Interviewer: The target is the thiol reductase thioredoxin from Bacillaceae: MSKQLIKLYQPACNPCTMVSNFLNDQGIEHNSIDVTENPDVAAQYGIMSTPVTILLDEGVEIQRSNGFNPPELEEMVEKLKS

The starting binder is an antibody Fv, numbered sequentially along each chain: VH: QVQLQESGPGLVKPSETLSLTCTVSGFSVSKSSVHWVRQAPGKGLEWLGVIDNRGTTNYNTPFTSRLTISVDTSKNQFSLKLSSVTAADTAVYYCARARFGYFDHWGQGTLVTVSS VL: EIVLTQSPDFQSVTPKEKVTITCRASQSVYGLLHWYQQKPDQSPKLLIKHASILLSGIPSRFSGSGSGTDFTLTINSLEAEDAATYYCQQGNNKPVTFGQGTKLEIK

Structure prediction before any mutation:
Amino acid sequence: MSKQLIKLYQPACNPCTMVSNFLNDQGIEHNSIDVTENPDVAAQYGIMSTPVTILLDEGVEIQRSNGFNPPELEEMVEKLKS
Amino acid sequence: QVQLQESGPGLVKPSETLSLTCTVSGFSVSKSSVHWVRQAPGKGLEWLGVIDNRGTTNYNTPFTSRLTISVDTSKNQFSLKLSSVTAADTAVYYCARARFGYFDHWGQGTLVTVSS
Amino acid sequence: EIVLTQSPDFQSVTPKEKVTITCRASQSVYGLLHWYQQKPDQSPKLLIKHASILLSGIPSRFSGSGSGTDFTLTINSLEAEDAATYYCQQGNNKPVTFGQGTKLEIK
């Protein structure tokens, strides 16, 4: 019965690092998935570039943020905590 | 409602240790970070350092040898100690709560004067 | 360390005029640039977070824009109460840094 964040990323990706730093500096738990090691997950979520941060509610996507977008990420974190 | 309040001696002698306390309410000290910022009279804002919710500290480079920041979760208090002070350390000292890299709540500040 | 350079350092402004304050970062801070207002003998007050998001309770005459290294705080139709010093701040990288400040006076 919980919301969770997942982050689809790839190595050597500066915006991917910025998302991680943003979330980790605030102690926000999230599941990081390397799309170069998990191409089927990238296909499942239909992503064409990284990073993509996805808010799941009971496993169902309710919001996503493409790239490094602090306002969207903060909004998703607020929903995660609610 | 989130509140922060600095306290400590207003006058400190050169070469001694400046010691301040920030008492907080309206948020969990174990789940938030509080930063220390100072402002010399007529000057800009200078970041001193932070202690995060895991107890890890990060200090601004000029202060790494003199600054200690700590937290007492049972008292909802953050502490700042700055050793070996000089007149250059005279400033208003603020504590501030950070969220996502910005400071949404500040204490009122306390002036510390370093003088013989 | 990321250096933030504000312009101008000081400006004397007529009420109802538009004021523009700039903040340039020495390297990209992406959208992690924030603006504060500080009146004499008061603590800084957060006006704008993440370059452009206005905080609740801040008059709509304040706005912010920019990304990367170049940012702007705009005050449309300046009011007498807006006389203050304004600071930009980044928290993308430690140490956290502030611009040197821009003092606005009302003529």
């Amino acid at each position: 019965m919980s919301k969770q964040l997942i982050k689809l990323y790839q190595p050597a990706c500066n915006p991917c690092t910025m998302v991680s730093n943003f979330l980790n500096d605030q102690g926000i738990e999230h599941n990081s998935i390397d799309v170069t090691e998990n191409p089927d997950v990238a296909a499942q979520y239909g992503i064409m570039s990284t990073p993509v941060t996805i808010l799941l509610d009971e496993g169902v996507e309710i919001q996503r943020s493409n790239g490094f977008n602090p306002p969207e990420l903060e909004e998703m974190v607020e929903k995660l905590k609610s | 409602q989130v509140q922060l309040q600095e306290s400590g001696p207003g006058l400190v002698k050169p070469s001694e240790t400046l010691s301040l306390t920030c008492t907080v309410s309206g948020f969990s000290v174990s789940k938030s970070s509080v930063h220390w910022v100072r402002q010399a009279p007529g000057k800009g804002l200078e970041w001193l350092g932070v202690i995060d919710n895991r107890g890890t500290t990060n200090y601004n480079t000029p202060f790494t040898s003199r600054l200690t920041i700590s937290v007492d979760t049972s008292k909802n208090q953050f502490s700042l100690k700055l050793s070996s002070v000089t007149a250059a350390d005279t400033a208003v000292y603020y504590c501030a709560r950070a969220r996502f890299g910005y400071f949404d709540h500040w204490g009122q500040g306390t002036l510390v004067t370093v003088s013989s | 360390e990321i250096v933030l350079t504000q312009s101008p350092d000081f400006q004397s402004v007529t009420p109802k005029e538009k004021v523009t304050i700039t903040c340039r970062a020495s390297q990209s801070v992406y959208g992690l640039l924030h603006w504060y207002q500080q009146k004499p003998d008061q603590s800084p007050k957060l006006l704008i977070k993440h370059a452009s998001i206005l905080l609740s309770g801040i008059p709509s005459r304040f706005s912010g824009s920019g990304s990367g290294t170049d940012f702007t705080l705009t005050i449309n139709s300046l009011e007498a109460e807006d006389a203050a010093t304004y600071y930009c701040q980044q928290g993308n990288n430690k140490p956290v840094t502030f611009g040197q400040g821009t003092k606005l006076e009302i003529k």

How does it sit?

Designer: The structures and binding outcomes here are all computed, and none has been measured. In CDR-H3, VH Phe100 rests against target Phe22, Gln26, Glu74 and Val77, while VH Arg99 pairs with target Glu78. VL Tyr30, Leu32, His50 and Ile53 cover a hydrophobic patch formed by target Met18, Phe22, Phe68, Pro70 and Pro71. Target Glu74 takes hydrogen bonds from VH Tyr102 and VL His50, and a salt bridge from the framework residue VL Lys49.

Interviewer: With VH Phe100 to Asn, VL Tyr30 to Trp and VL His50 to Val, does binding match, exceed or fall short of the start?

Designer: It is predicted to fall far short, with no reliable placement on the target. Losing the VH Phe100 ring or the VL His50 hydrogen bond could be responsible, as could the bulk of VL Trp30, but this trial cannot separate them.

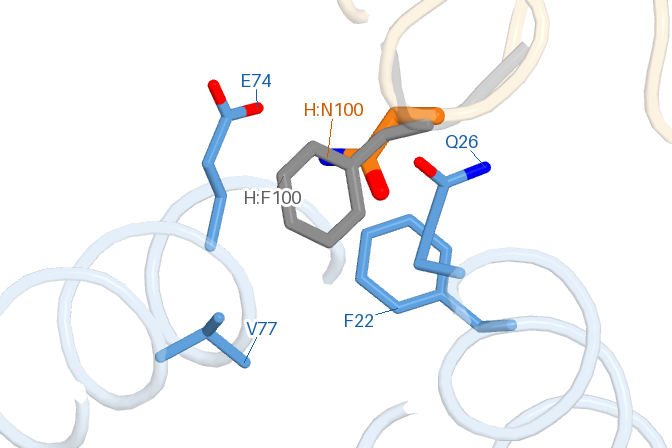
VH Phe100 to Asn overlaid on the earlier pose, with the old side chain gray, the new one orange, and target Phe22, Gln26, Glu74 and Val77 blue. These views use one predicted model apiece and draw its polar contacts as dashes; the text goes by what most predictions agree on, which may be fewer bonds.

Interviewer: Would VL Leu32 to Tyr with VL Ile53 to Val hurt the binder's grip?

Designer: Yes, predicted binding weakens sharply, and the pose becomes uncertain. VL Leu32 fits against target Phe22, Phe68 and Pro70, where tyrosine may be too large, though the side chain on target Pro71 also changes.

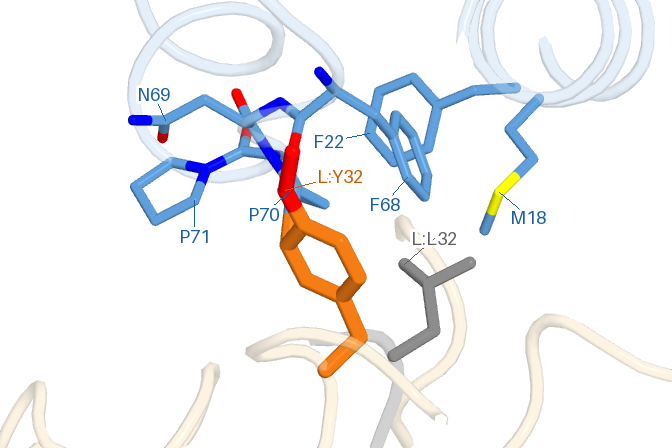
VL Leu32 to Tyr, with target Phe22, Phe68, Pro70 and their neighbours.

Interviewer: Is VL His50 to Val alone an improvement?

Designer: No, a large predicted regression, without a dependable pose. This CDR-L2 histidine lies on target Pro70 and Pro71 and hydrogen-bonds to Glu74. Valine cannot make that bond and probably covers the prolines poorly.

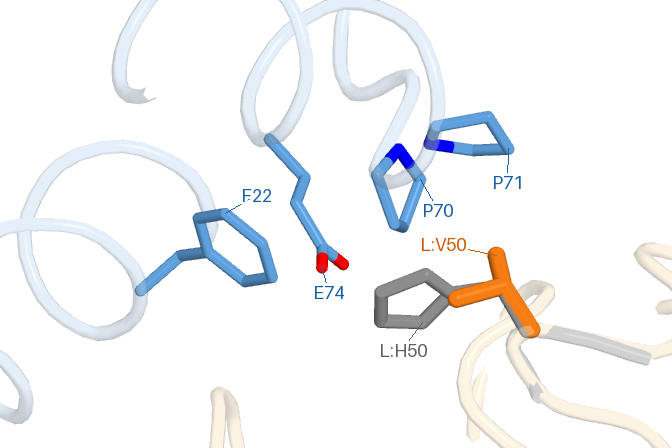
VL His50 to Val overlaid on the earlier pose, with target Phe22, Pro70, Pro71 and Glu74.

Interviewer: How does VH Arg99 to Tyr with VH Gly101 to Glu compare with the start?

Designer: It falls far short in the predictions, and its placement is unclear. The salt bridge to target Glu78 is removed, and a glycine that grazes target Gln26 gains a charged side chain. That might crowd or reshape CDR-H3, but neither substitution is isolated.

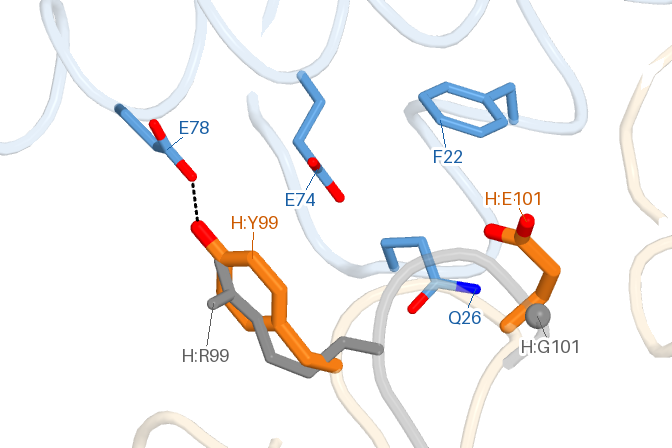
VH Arg99 to Tyr and Gly101 to Glu, with target Phe22, Gln26, Glu74 and Glu78.

Interviewer: Would VH Phe100 to Leu, VH Tyr102 to Leu and VL Gly31 to Glu loosen the hold?

Designer: Yes, binding is expected to be much weaker, and no convincing pose emerges. The leucines stay hydrophobic but give up both rings and a hydrogen bond at target Glu74. VL Gly31 has no stable contact, though adding charge there could also matter.

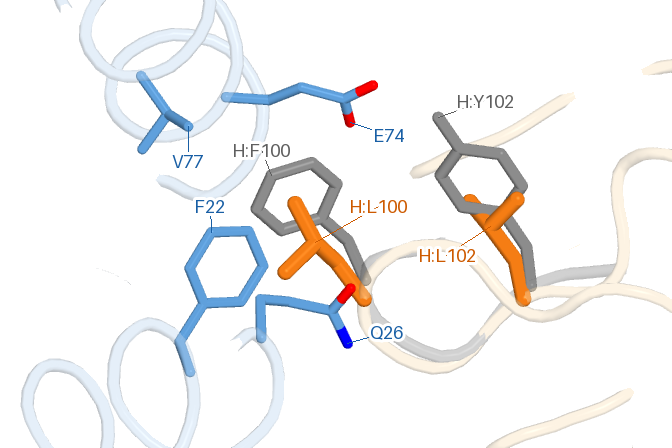
VH Phe100 to Leu and Tyr102 to Leu overlaid on the earlier pose, with target Phe22, Gln26, Glu74 and Val77.

Interviewer: Does VL Lys94 to Phe improve binding?

Designer: No, it is a large computed regression, leaving the pose unresolved. This CDR-L3 lysine has no lasting contact with the target, so contacts do not explain the loss.

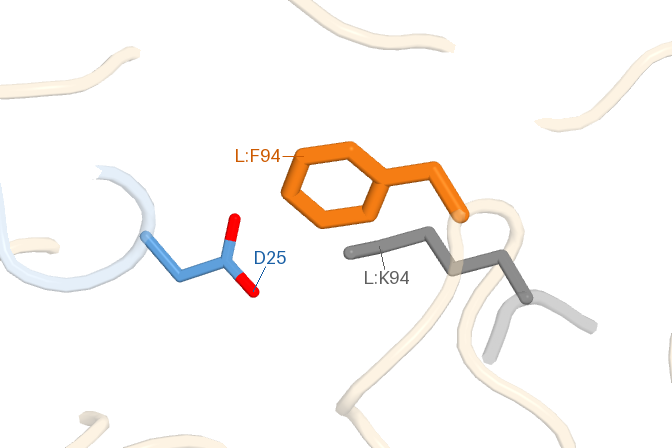
VL Lys94 to Phe, with target Asp25.

Interviewer: Does VH Asn53 to Tyr with VL Asn92 to Phe match, exceed or trail the start?

Designer: It exceeds it in predicted binding, and this variant becomes the current lead. VL Asn92 only brushes target Met18, VH Asn53 in CDR-H2 holds no contact, and neither new ring engages consistently. The contacts leave the gain unexplained.

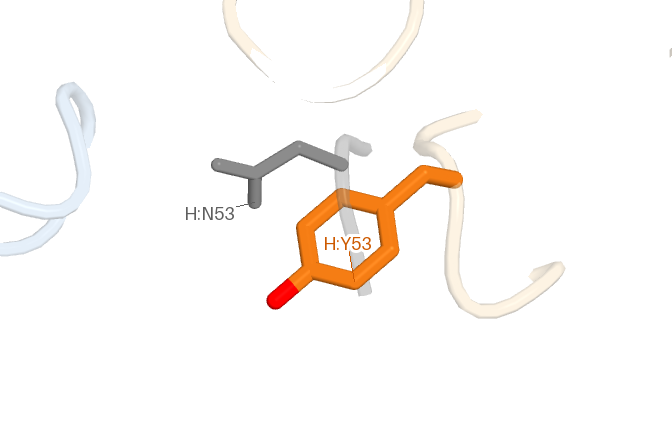
VH Asn53 to Tyr, with no target residue near enough to draw.

Interviewer: Would VH Arg99 to His, VL Leu32 to Ile and VL Lys94 to Asp hurt the current lead?

Designer: Yes, modelled binding drops steeply, with no trustworthy pose. In the current lead, VH Arg99 pairs with target Glu78 but sits near the like charge of target Lys81. VL Leu32 meets the hydrophobic patch, and VL Lys94 skims target Asp25, which might repel an aspartate. Any of the substitutions could contribute.

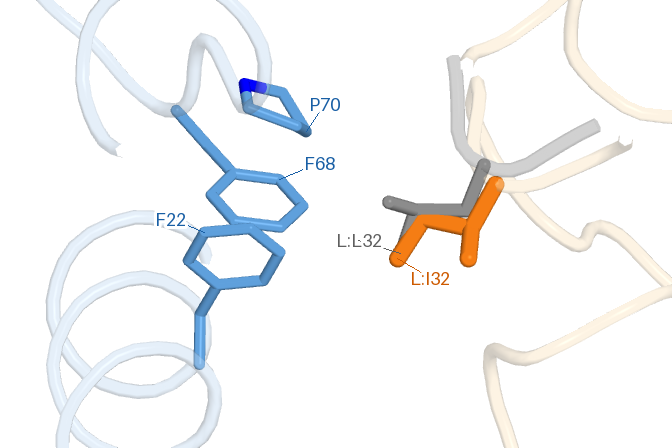
VL Leu32 to Ile, with target Phe22, Phe68 and Pro70.

Interviewer: Is VL Tyr30 to Lys with VL Leu32 to Ile an improvement?

Designer: No, the prediction is far worse and the placement uncertain. Both CDR-L1 positions lean on target Phe68. Lysine brings charge to a greasy surface, and isoleucine branches closer to the backbone than leucine, so either might spoil the fit.

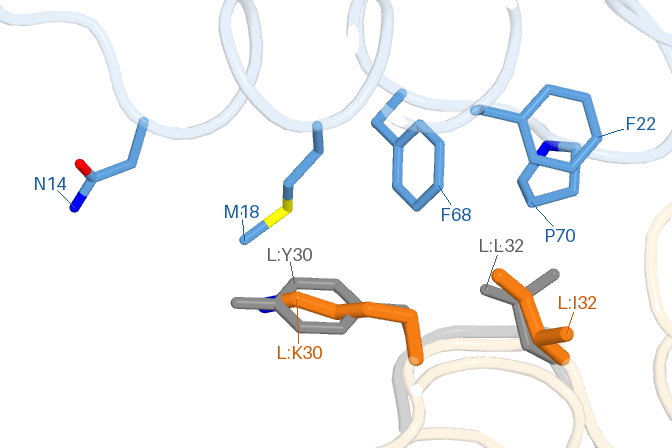
VL Tyr30 to Lys and Leu32 to Ile, with target Asn14, Met18, Phe22, Phe68 and Pro70.

Interviewer: Where does VH Phe100 to Ser stand against the current lead?

Designer: Far below it in predicted binding, with no settled pose. A small polar serine probably cannot replace the ring's packing against target Phe22, Gln26, Glu74 and Val77. Here the loss belongs to this position alone.

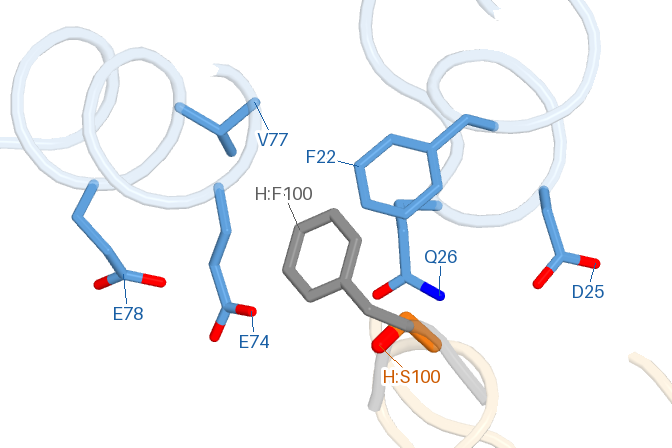
VH Phe100 to Ser overlaid on the earlier pose, with target Phe22, Gln26, Glu74, Val77 and their neighbours.

Interviewer: Would VL Tyr30 to Ile with VL His50 to Tyr weaken the grip?

Designer: No, binding is expected to hold about steady, and the current lead stays. VL Ile30 keeps target Phe68 but loses Met18. VL Tyr50 loses the contact histidine now makes with target Phe22, yet still covers the prolines and hydrogen-bonds to Glu74. That suggests the position suits a ring bearing a polar group.

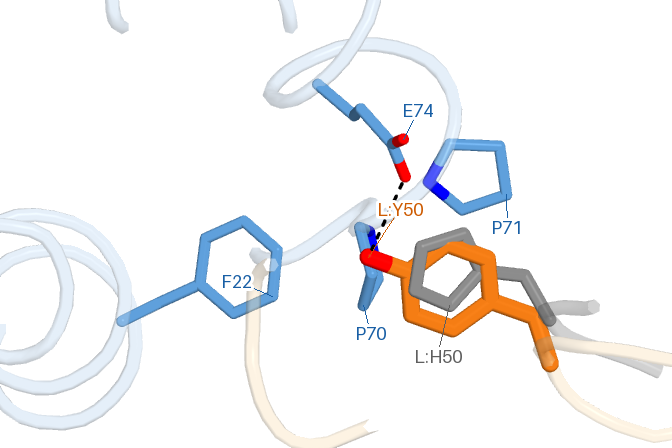
VL His50 to Tyr, with target Phe22, Pro70, Pro71 and Glu74.

Interviewer: Does VL Ile53 to Val alone improve binding?

Designer: Yes, it is a predicted improvement and is carried forward. The smaller valine still touches target Pro71, while elsewhere VH Tyr53 gains a hydrogen bond to the backbone of target Asn24. The Fv may be seating itself a little differently.

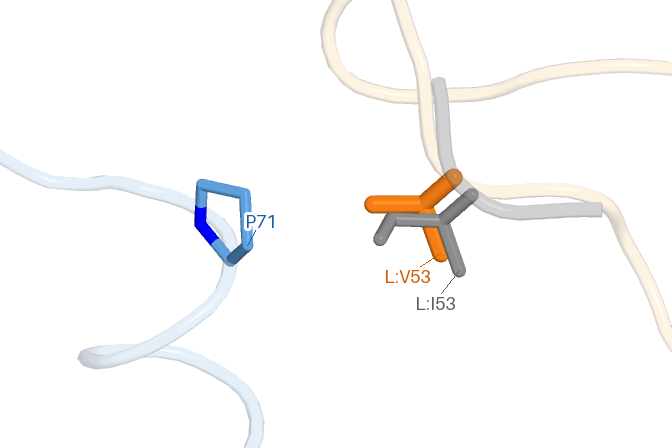
VL Ile53 to Val, with target Pro71.

Interviewer: Does VL Leu32 to Tyr match, exceed or fall short of this current lead?

Designer: It falls far short in computed binding and has no clear pose. Leucine nestles among target Phe22, Phe68 and Pro70, a space that seems too tight for tyrosine. This also points to tyrosine as the problem in its earlier pairing with VL Val53.

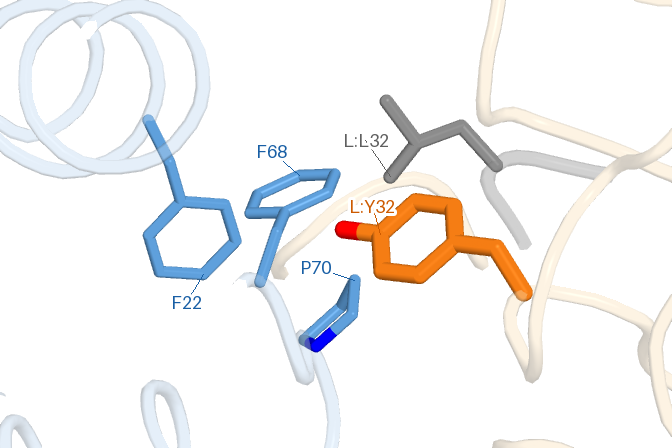
VL Leu32 to Tyr, with target Phe22, Phe68 and Pro70.

Interviewer: Would VH Ser33 to Asn, VH Tyr53 to Phe and VH Arg99 to Phe hurt binding?

Designer: No, they are predicted to improve it, and all enter the current lead. In CDR-H1, VH Asn33 hydrogen-bonds to the backbone of target Asp25, whereas serine has no regular partner. VH Phe53 gives up the bond to target Asn24 but stays against Gln26 and Gly27. VH Phe99 trades the salt bridge for packing on target Gln26 and Glu74, perhaps also relieving repulsion from Lys81. No single substitution can take the credit.

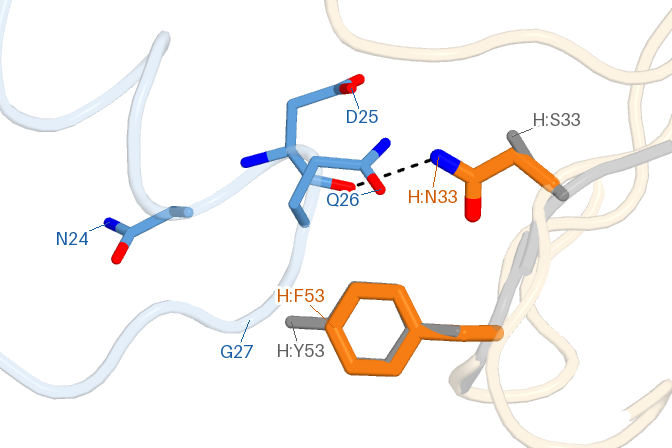
VH Tyr53 to Phe and Ser33 to Asn, with target Asn24, Asp25, Gln26 and Gly27.

Interviewer: Do VH Phe100 to Ser, VH Tyr102 to Asn and VL Tyr30 to Val make an improvement?

Designer: No, a large modelled regression, with no credible placement. Smaller side chains replace the rings on target Phe22, Glu74 and Phe68, probably stripping away packing. The serine substitution is already damaging alone in an earlier trial.

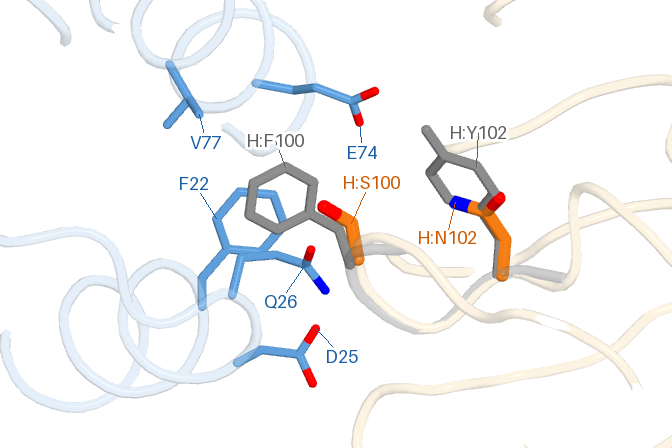
VH Phe100 to Ser and Tyr102 to Asn overlaid on the earlier pose, with target Phe22, Asp25, Gln26, Glu74 and Val77.

Interviewer: How does VL Phe92 to Tyr compare with the current lead?

Designer: It retains about the same predicted binding, so phenylalanine stays. VL Phe92 by now lies against target Met18, and tyrosine does likewise, its hydroxyl apparently adding little.

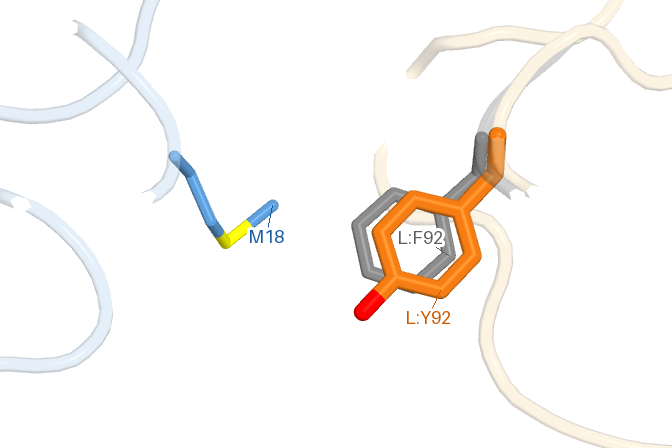
VL Phe92 to Tyr, with target Met18.

Interviewer: Would VL Leu32 to Tyr hurt the grip in this background?

Designer: Yes, predicted binding again weakens greatly, and the pose is unreliable. Leucine still meets target Phe22, Phe68 and Pro70, and the VH substitutions seem to create no extra room there.

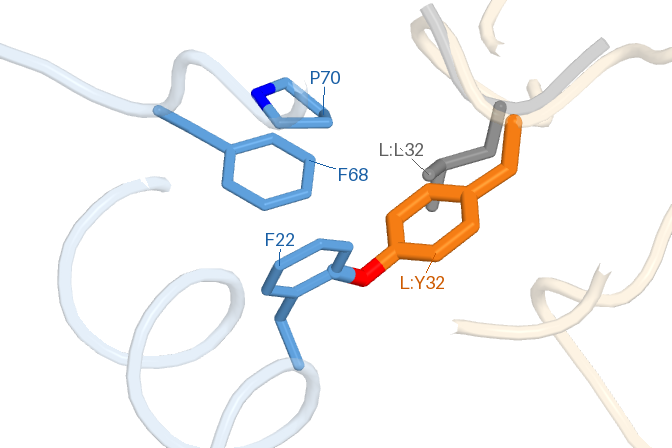
VL Leu32 to Tyr, beside target Phe22, Phe68 and Pro70.

Interviewer: Which design comes out best overall?

Designer: The one carrying VH Asn33, Phe53 and Phe99 with VL Val53 and Phe92. It has a confidently modelled interface and is predicted to bind far better than the start: VH: QVQLQESGPGLVKPSETLSLTCTVSGFSVSKSNVHWVRQAPGKGLEWLGVIDFRGTTNYNTPFTSRLTISVDTSKNQFSLKLSSVTAADTAVYYCARAFFGYFDHWGQGTLVTVSS VL: EIVLTQSPDFQSVTPKEKVTITCRASQSVYGLLHWYQQKPDQSPKLLIKHASVLLSGIPSRFSGSGSGTDFTLTINSLEAEDAATYYCQQGFNKPVTFGQGTKLEIK

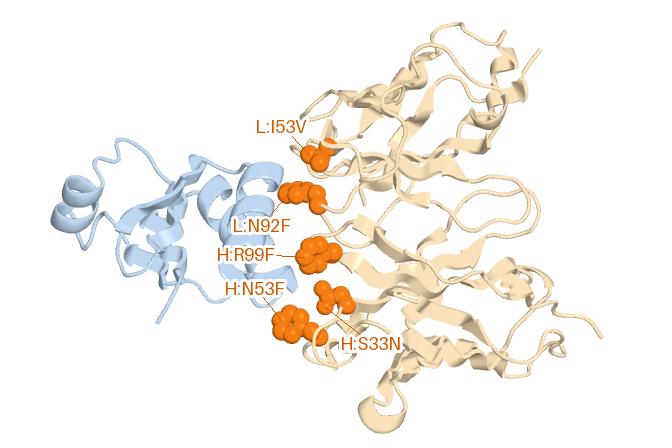
The whole final complex, with the target pale blue, the binder pale orange, and side chains that differ from the start as orange spheres.

Interviewer: What does this target want from a binder?

Designer: The predictions favor an aromatic ring at VH 100 against target Phe22 and Val77, leucine at VL 32 on the hydrophobic patch, and a hydrogen-bonding ring at VL 50 spanning the target's prolines and Glu74. VH Tyr102 and VL Lys49 also engage that glutamate, though neither is changed alone.

Around this core, they favor valine at VL 53 and, as parts of combined substitutions, rings at VH 53, VH 99 and VL 92, with VH Asn33 reaching the target backbone. They disfavor serine at VH 100, valine at VL 50 and tyrosine at VL 32. Phenylalanine at VL 94 also fares poorly, so a position with little contact is not necessarily free to change.